A surface crowded with arginines and lysines poses a chemical problem: a binder must compete with water for flexible, charged side chains while also accommodating the aspartates and aromatic rings among them. Such a site is found on the target here, tRNA (guanine-N(7)-)-methyltransferase from Candidatus Saccharibacteria. All structures and effects on binding are computational judgments, not measurements.

Target sequence: MLDPNDFIISRKRKKYRFAKFANSPLCYEFDEWAKQAIDVVEVGAGNGLFSVELAARYPERQFVALDVKGDRLQHGAYQAAERGLTNVRFVRARADQLLELFEAGSLALIWVTFPDPFPRKRSAGRRLTNPTFLTKYRELLAPRGMLHLKHDNRDFFHWSLEQLVSDGWHIEELSFDLHESELSNDYKILTTYEQRWLSEGLVTNFVKACPYR

Starting minibinder, 93 residues: MLISQEEKEEILEDFGLEGEESDEELKEAFIELMEEFIPIESDYELAKKFAKTNSIEDIYEVLGYMVAASQNEKTDGEYLDKAFDKIEEYLAQ

Computed backbone of the complex, before any changes:
């Protein structure tokens, strides 16, 4: 059952949130962004708060949170500004535009956080872990660069593992219960999605993979 | 299906529309909404083709699925699949 109050409030505030995006010096439209040295990109970043926390931990690295939803990205941008961070920026663009935004062979890390799973087979080409996107990630990653994926949807995550292995990626770290694992605390930074759903029984899967043998 | 008059009014209200929009304005709103869920250009071109060749009634049905996707964080992938399935069904006629 839909809750009309939550929906109406979200849509009515959209113009205000787009104005906040446009007014932030940390936010860029696709056409405003010039290629520059970037270490870490989060693809499908939503509000970008995951990238904000990483940027706070690693002030020597440059971060981009990339998403199609500028009204969400502005939230991360204003949080970054409030914390005085200068090493994170927010780019409104589609994931298929990645090669136009970043230099080939230049990224140390690509994060893919809770992308839309598109569960039907005929929609597999829309998944951010399909072979077309894996090719783009491979082209962007530096020789020792890594792809990190976290997701709660078991079928999507298992399918993504199959795509990685089939495309010749090496699995370096893997967990089917990230938050109970011994893996890095950086991976356990909660996205807004995880904060919302962990108490409801969400279990986060995680994989770290590199594209070169 | 989400095509009753009451459902149309709910869809328009959910987009912040007044219900007096021209067909062109509704098609632009539809394209803007589809952009929020589309990671690849070919799906954007599919949505544009659909909006150009199909009736406003057909667009309302797809918009209903897109609204549901935007409201349901845990199930939005299923509603997105239904939206694209409907677009493809209409274009295959």

Each mutant is made from, and compared with, the best design so far. Its replacements are carried forward only where stated.

F15L replaces a helix 1 phenylalanine that rests against target Arg11. The mutant merits a look because it is predicted to improve binding, and it is carried forward. Leucine keeps that contact, and binder Glu36 gains a backbone hydrogen bond to target Lys69, perhaps because the smaller side chain lets its neighbors settle.

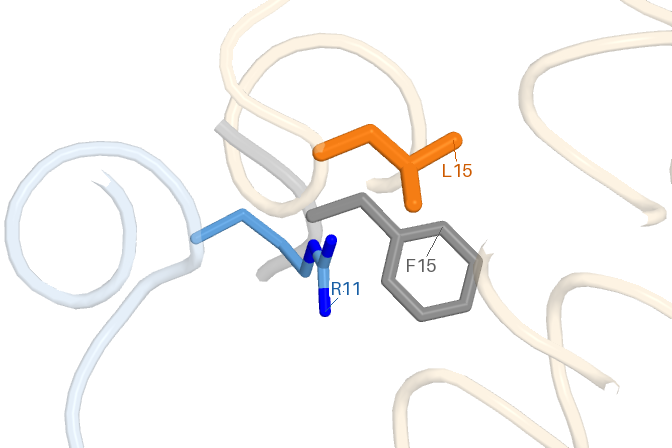
F15L beside target Arg11, with the old side chain gray, the new one orange and target residues blue. The close-ups each come from a single predicted structure, whose polar contacts are dashed; the description keeps to bonds found in a majority of the models.

E13D shortens a helix 1 residue with no lasting target contact, while P39Q replaces a loop proline that touches target Arg126 and shares a backbone hydrogen bond with Asp96. In the prediction, this mutant performs far better than the best design so far, and both replacements are kept. Binder Gln39 retains the backbone bond, adds a hydrogen bond to the backbone of target Ala95 and lies against Leu128. Binder Asp13 finds no partner, so glutamine's polar reach is the likelier cause, although it is not tested alone.

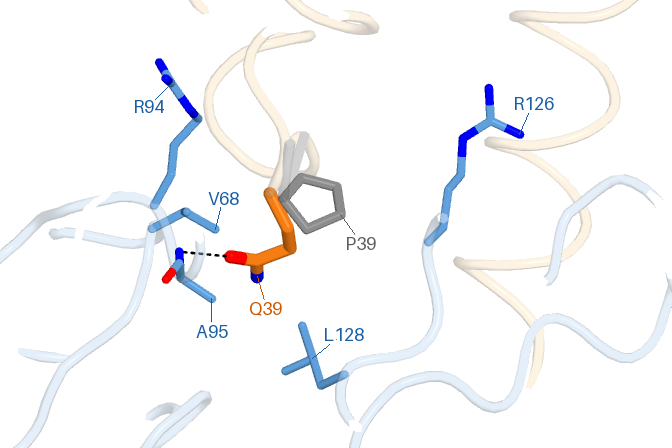
P39Q among target Val68, Arg94, Ala95, Arg126 and Leu128.

L15F restores the ring beside target Arg11, E18F alters a loop residue without a steady partner, and D81N neutralizes a helix 5 aspartate paired with target Arg120 and Arg126. With these installed, the design is expected to prove an inferior binder. Asparagine keeps a hydrogen bond to target Ser123 but loses both salt bridges, a plausible cost alongside the reversal of F15L.

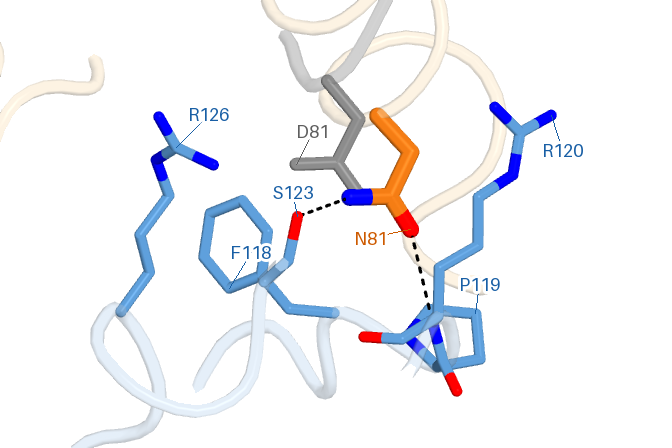
D81N with target Phe118, Arg120, Ser123 and Arg126.

D14E lengthens a helix 1 aspartate that grazes target Ser10 and Arg11. Carrying it, the binder is predicted to attach with about equal firmness. Glutamate only brushes target Ile9 and Arg11, apparently too lightly to matter.

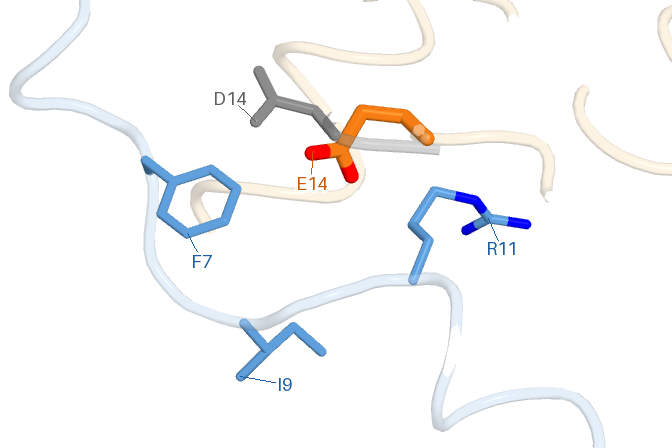
D14E near target Phe7, Ile9 and Arg11.

D13E returns glutamate to a helix 1 position lacking stable target contact. It is informative because predicted binding hardly moves. Glutamate also finds no partner, which points to P39Q as the source of the earlier large gain.

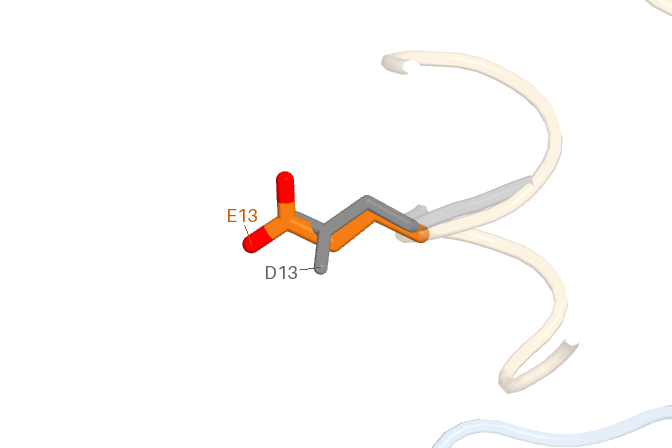
D13E, with no target residue close enough to draw.

I38V trims a loop isoleucine at the fringe of target Val68 and Arg94. The modelled mutant performs on par with the best design so far. Valine makes the same faint contacts, suggesting that the extra carbon is dispensable.

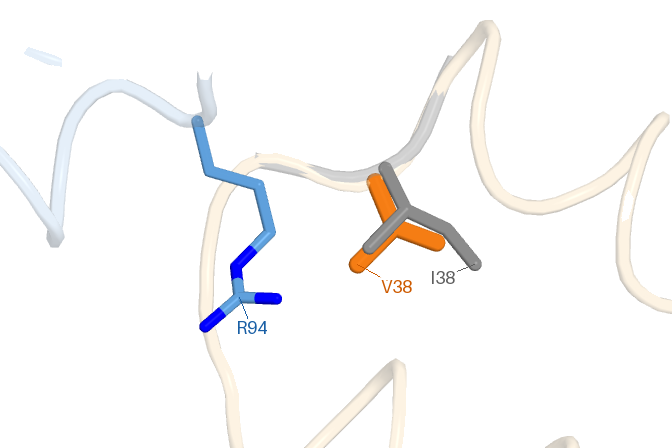
I38V near target Arg94.

Q39Y replaces the loop glutamine that meets target Ala95, Asp96 and Leu128, and Y44D replaces a helix 3 tyrosine that skims Arg94. The result is predicted to be a poorer binder. Binder Tyr39 reaches target Val68, Phe118 and Asp116 but gives up the Ala95 hydrogen bond, while binder Asp44 has no steady partner. Salt bridges from binder Glu41 to target Arg94 and from binder Asp81 to target Arg120 also disappear, so lost polar pairings may outweigh the added packing.

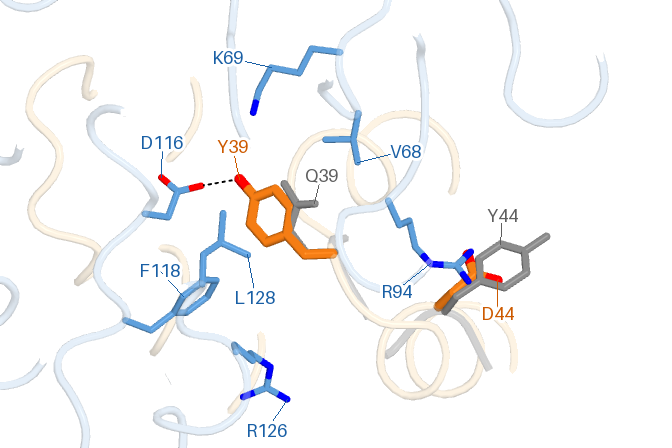
Q39Y and Y44D with target residues including Val68, Arg94, Asp116, Phe118 and Leu128.

E36D shortens a helix 2 glutamate paired with target Arg11 and Lys14, and K74E reverses the charge of a loop lysine lying on target Tyr193 and Trp197. Carrying both, the binder is expected to hold about as firmly. The aspartate pairs with target Arg11 and Arg92, and the new glutamate hydrogen-bonds to Trp197, seemingly an even exchange.

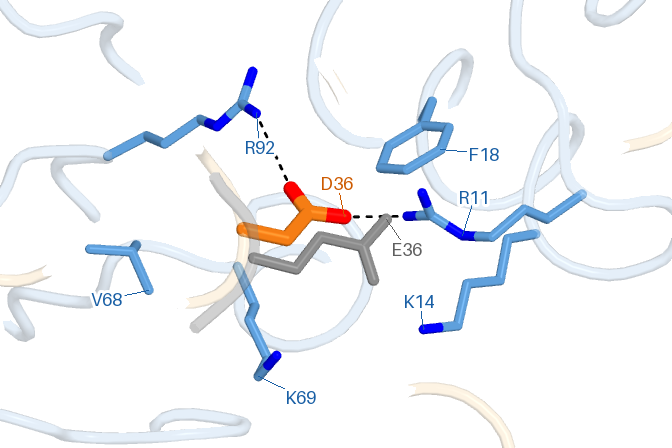
E36D with target residues including Arg11, Lys14, Lys69 and Arg92.

E18S removes a loop charge that has no persistent target contact. It is of interest because computed binding stays level. Serine likewise engages nothing, which probably explains the tolerance.

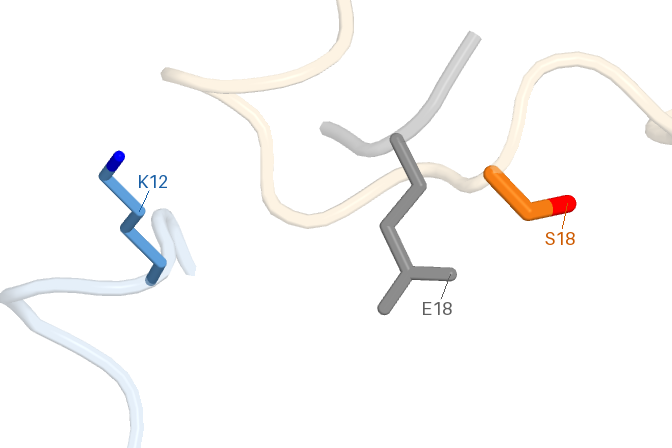
E18S near target Lys12.

F37D replaces a helix 2 ring resting on target Lys69, and D85Q neutralizes a helix 5 aspartate paired with target Arg120 and Arg122. This mutant is predicted to match the best design so far. Binder Asp37 forms a salt bridge with Lys69 but approaches the like charge of target Asp116, while binder Gln85 merely leans on Arg120. Gains and losses may cancel.

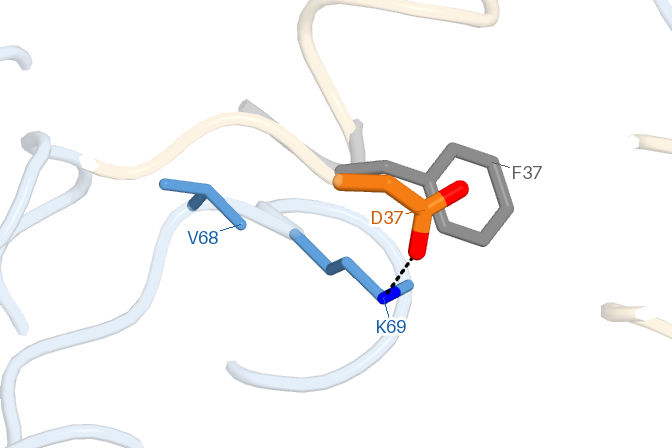
F37D beside target Val68 and Lys69.

N72W enlarges a loop residue without steady target contact, and G77M replaces a helix 5 glycine just within reach of target Asp116 and Phe118. With both installed, the design is expected to prove an equivalent binder. Tryptophan meets target Phe7 and Ile8, and methionine covers Asp116 through Pro119. Binder Asp81, however, loses its packing with target Phe118 and its bridge to Arg126, possibly offsetting the added contact.

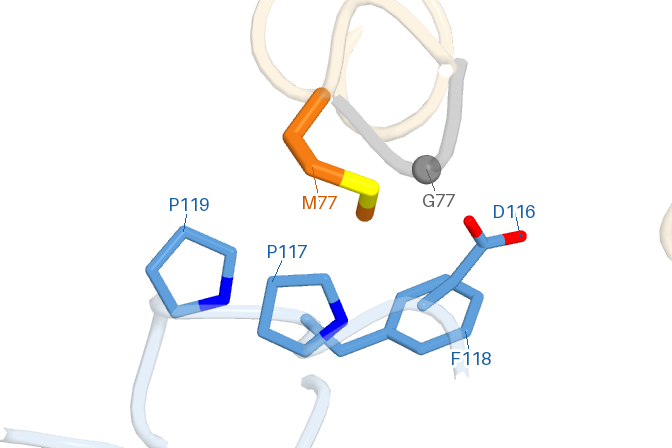
G77M with target Asp116, Pro117, Phe118 and Pro119.

D13Q neutralizes the unpartnered aspartate in helix 1. The binder is predicted to attach about as firmly as before. Glutamine also stays clear of the target, so charge here appears unimportant.

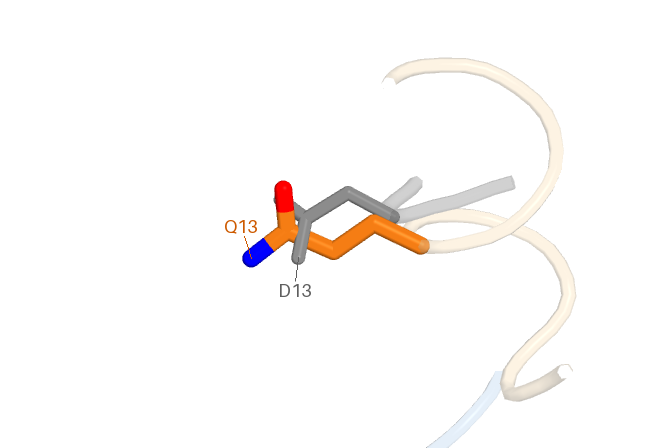
D13Q, with no target residue within drawing distance.

I38S replaces the loop isoleucine that grazes target Val68 and Arg94, and S70L changes a helix 4 serine with no regular target contact. The pair deserves attention because it impairs predicted binding. Neither position changes its contacts, but binder Asp81 loses its bridges to target Arg120 and Arg126. The effect may be indirect, and the local contacts do not explain it.

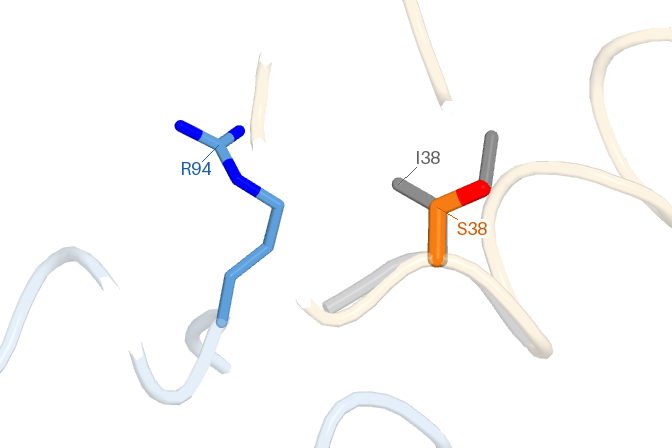
I38S near target Arg94.

D13N and D14T remove adjacent helix 1 charges, the first unpartnered and the second brushing target Ser10 and Arg11. The mutant's computed performance is level with the best design so far. Asparagine makes no lasting contact and threonine only skims Arg11, consistent with both positions being peripheral.

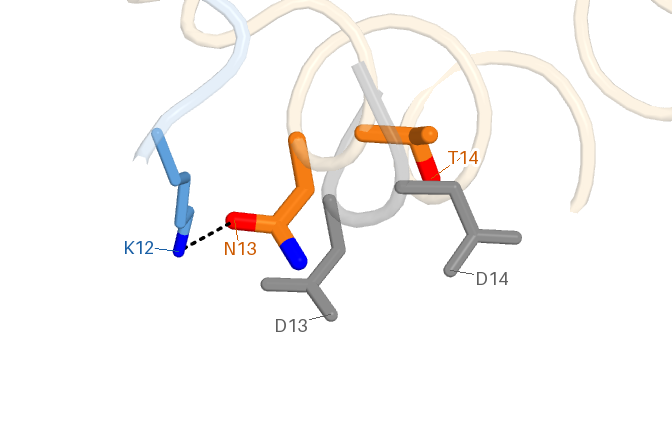
D14T and D13N near target Lys12.

D81W replaces the helix 5 aspartate that engages target Phe118, Arg120, Ser123 and Arg126, and F84W enlarges a nearby ring lying on Arg126. With these installed, the design is predicted to be a weaker binder. Binder Trp84 keeps its partner, but binder Trp81 trades the salt bridges and serine hydrogen bond for packing along target Pro117 to Pro119. As with D81N, losing the carboxylate is a likely, though not isolated, cause.

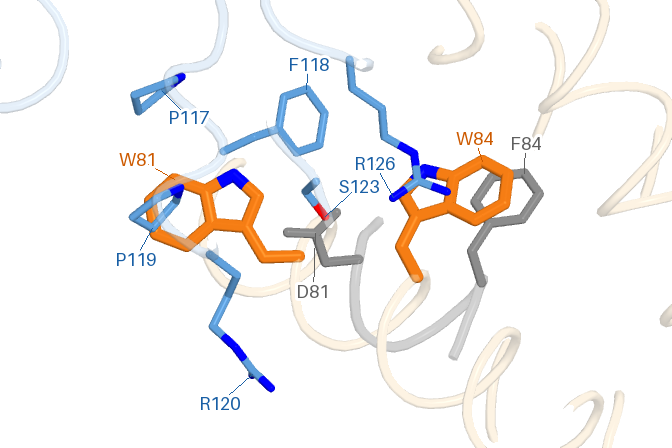
D81W and F84W with target residues including Phe118, Arg120, Ser123 and Arg126.

L33S shrinks a helix 2 leucine that scarcely reaches target Arg11. Carrying it, the binder is expected to attach with similar firmness. Serine has no steady partner, and binder Leu15 and Glu36 lose interactions with Arg11, suggesting that these are not essential.

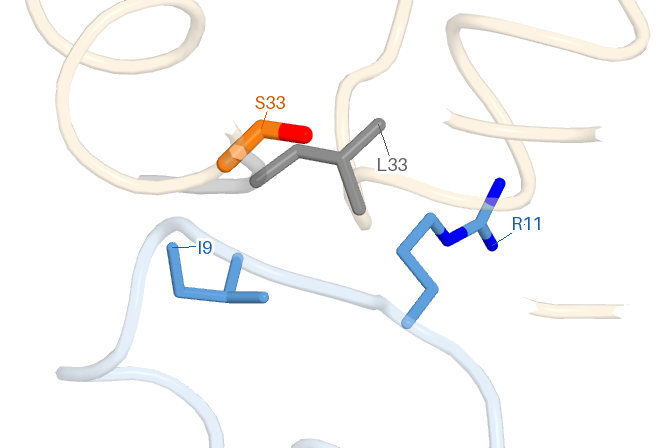
L33S near target Ile9 and Arg11.

D13E lengthens the unpartnered helix 1 aspartate, L33F enlarges the leucine near target Arg11, and D76E extends a helix 5 aspartate close to the like charge of target Asp116. The combination is worth examining because it improves predicted binding, and all three replacements are kept. Binder Glu76 remains near Asp116 but now forms a salt bridge with target Lys69, while binder Glu13 and Phe33 only graze the target. Hydrogen bonds also appear from binder Glu73 to target Trp197 and from the binder's Gly77 backbone to Asp116. The longer reach of Glu76 may be responsible, but no mutant isolates it.

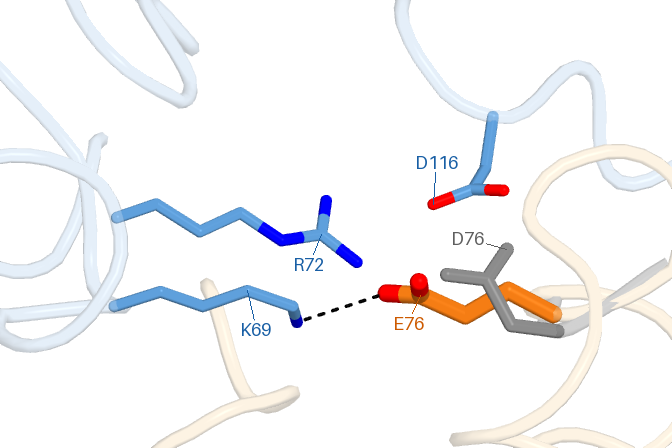
D76E with target Lys69, Arg72 and Asp116.

The best design overall carries F15L, L33F, P39Q and D76E, with position 13 back at glutamate. It is predicted to bind far better than the start, through a confidently modelled interface.

Final sequence: MLISQEEKEEILEDLGLEGEESDEELKEAFIEFMEEFIQIESDYELAKKFAKTNSIEDIYEVLGYMVAASQNEKTEGEYLDKAFDKIEEYLAQ

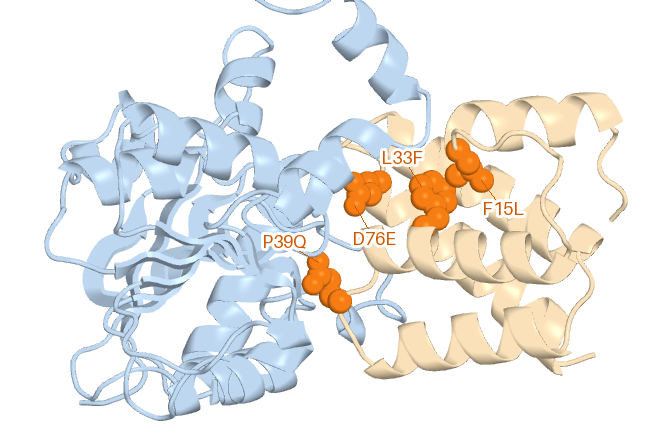
The final complex, with the target pale blue, the binder pale orange and side chains that differ from the start as orange spheres.

The predictions favor a binder that places carboxylates within reach of the target's basic residues and hydrogen-bonds to its exposed backbone. Glutamine at binder position 39, meeting target Ala95 and Asp96, has the strongest support, and leucine is preferred to phenylalanine at position 15. Aspartate appears important at position 81, since every mutant predicted to bind less well loses its salt bridge to target Arg120. Binder Glu41, Asp43, Glu73, Glu76 and Asp85 supply further salt bridges, while binder Ile40, Lys74, Leu80 and Phe84 offer nonpolar surface to target Phe133, Trp197, Phe118 and Arg126, respectively.

Binder positions 13, 14 and 18 tolerate the polar alternatives tried. Judging from combined replacements, the changes to avoid are a neutral or bulky residue at 81, tyrosine at 39 with aspartate at 44, and serine at 38 with leucine at 70. Extra packing brings no predicted benefit in the mutants where it displaces existing polar pairings.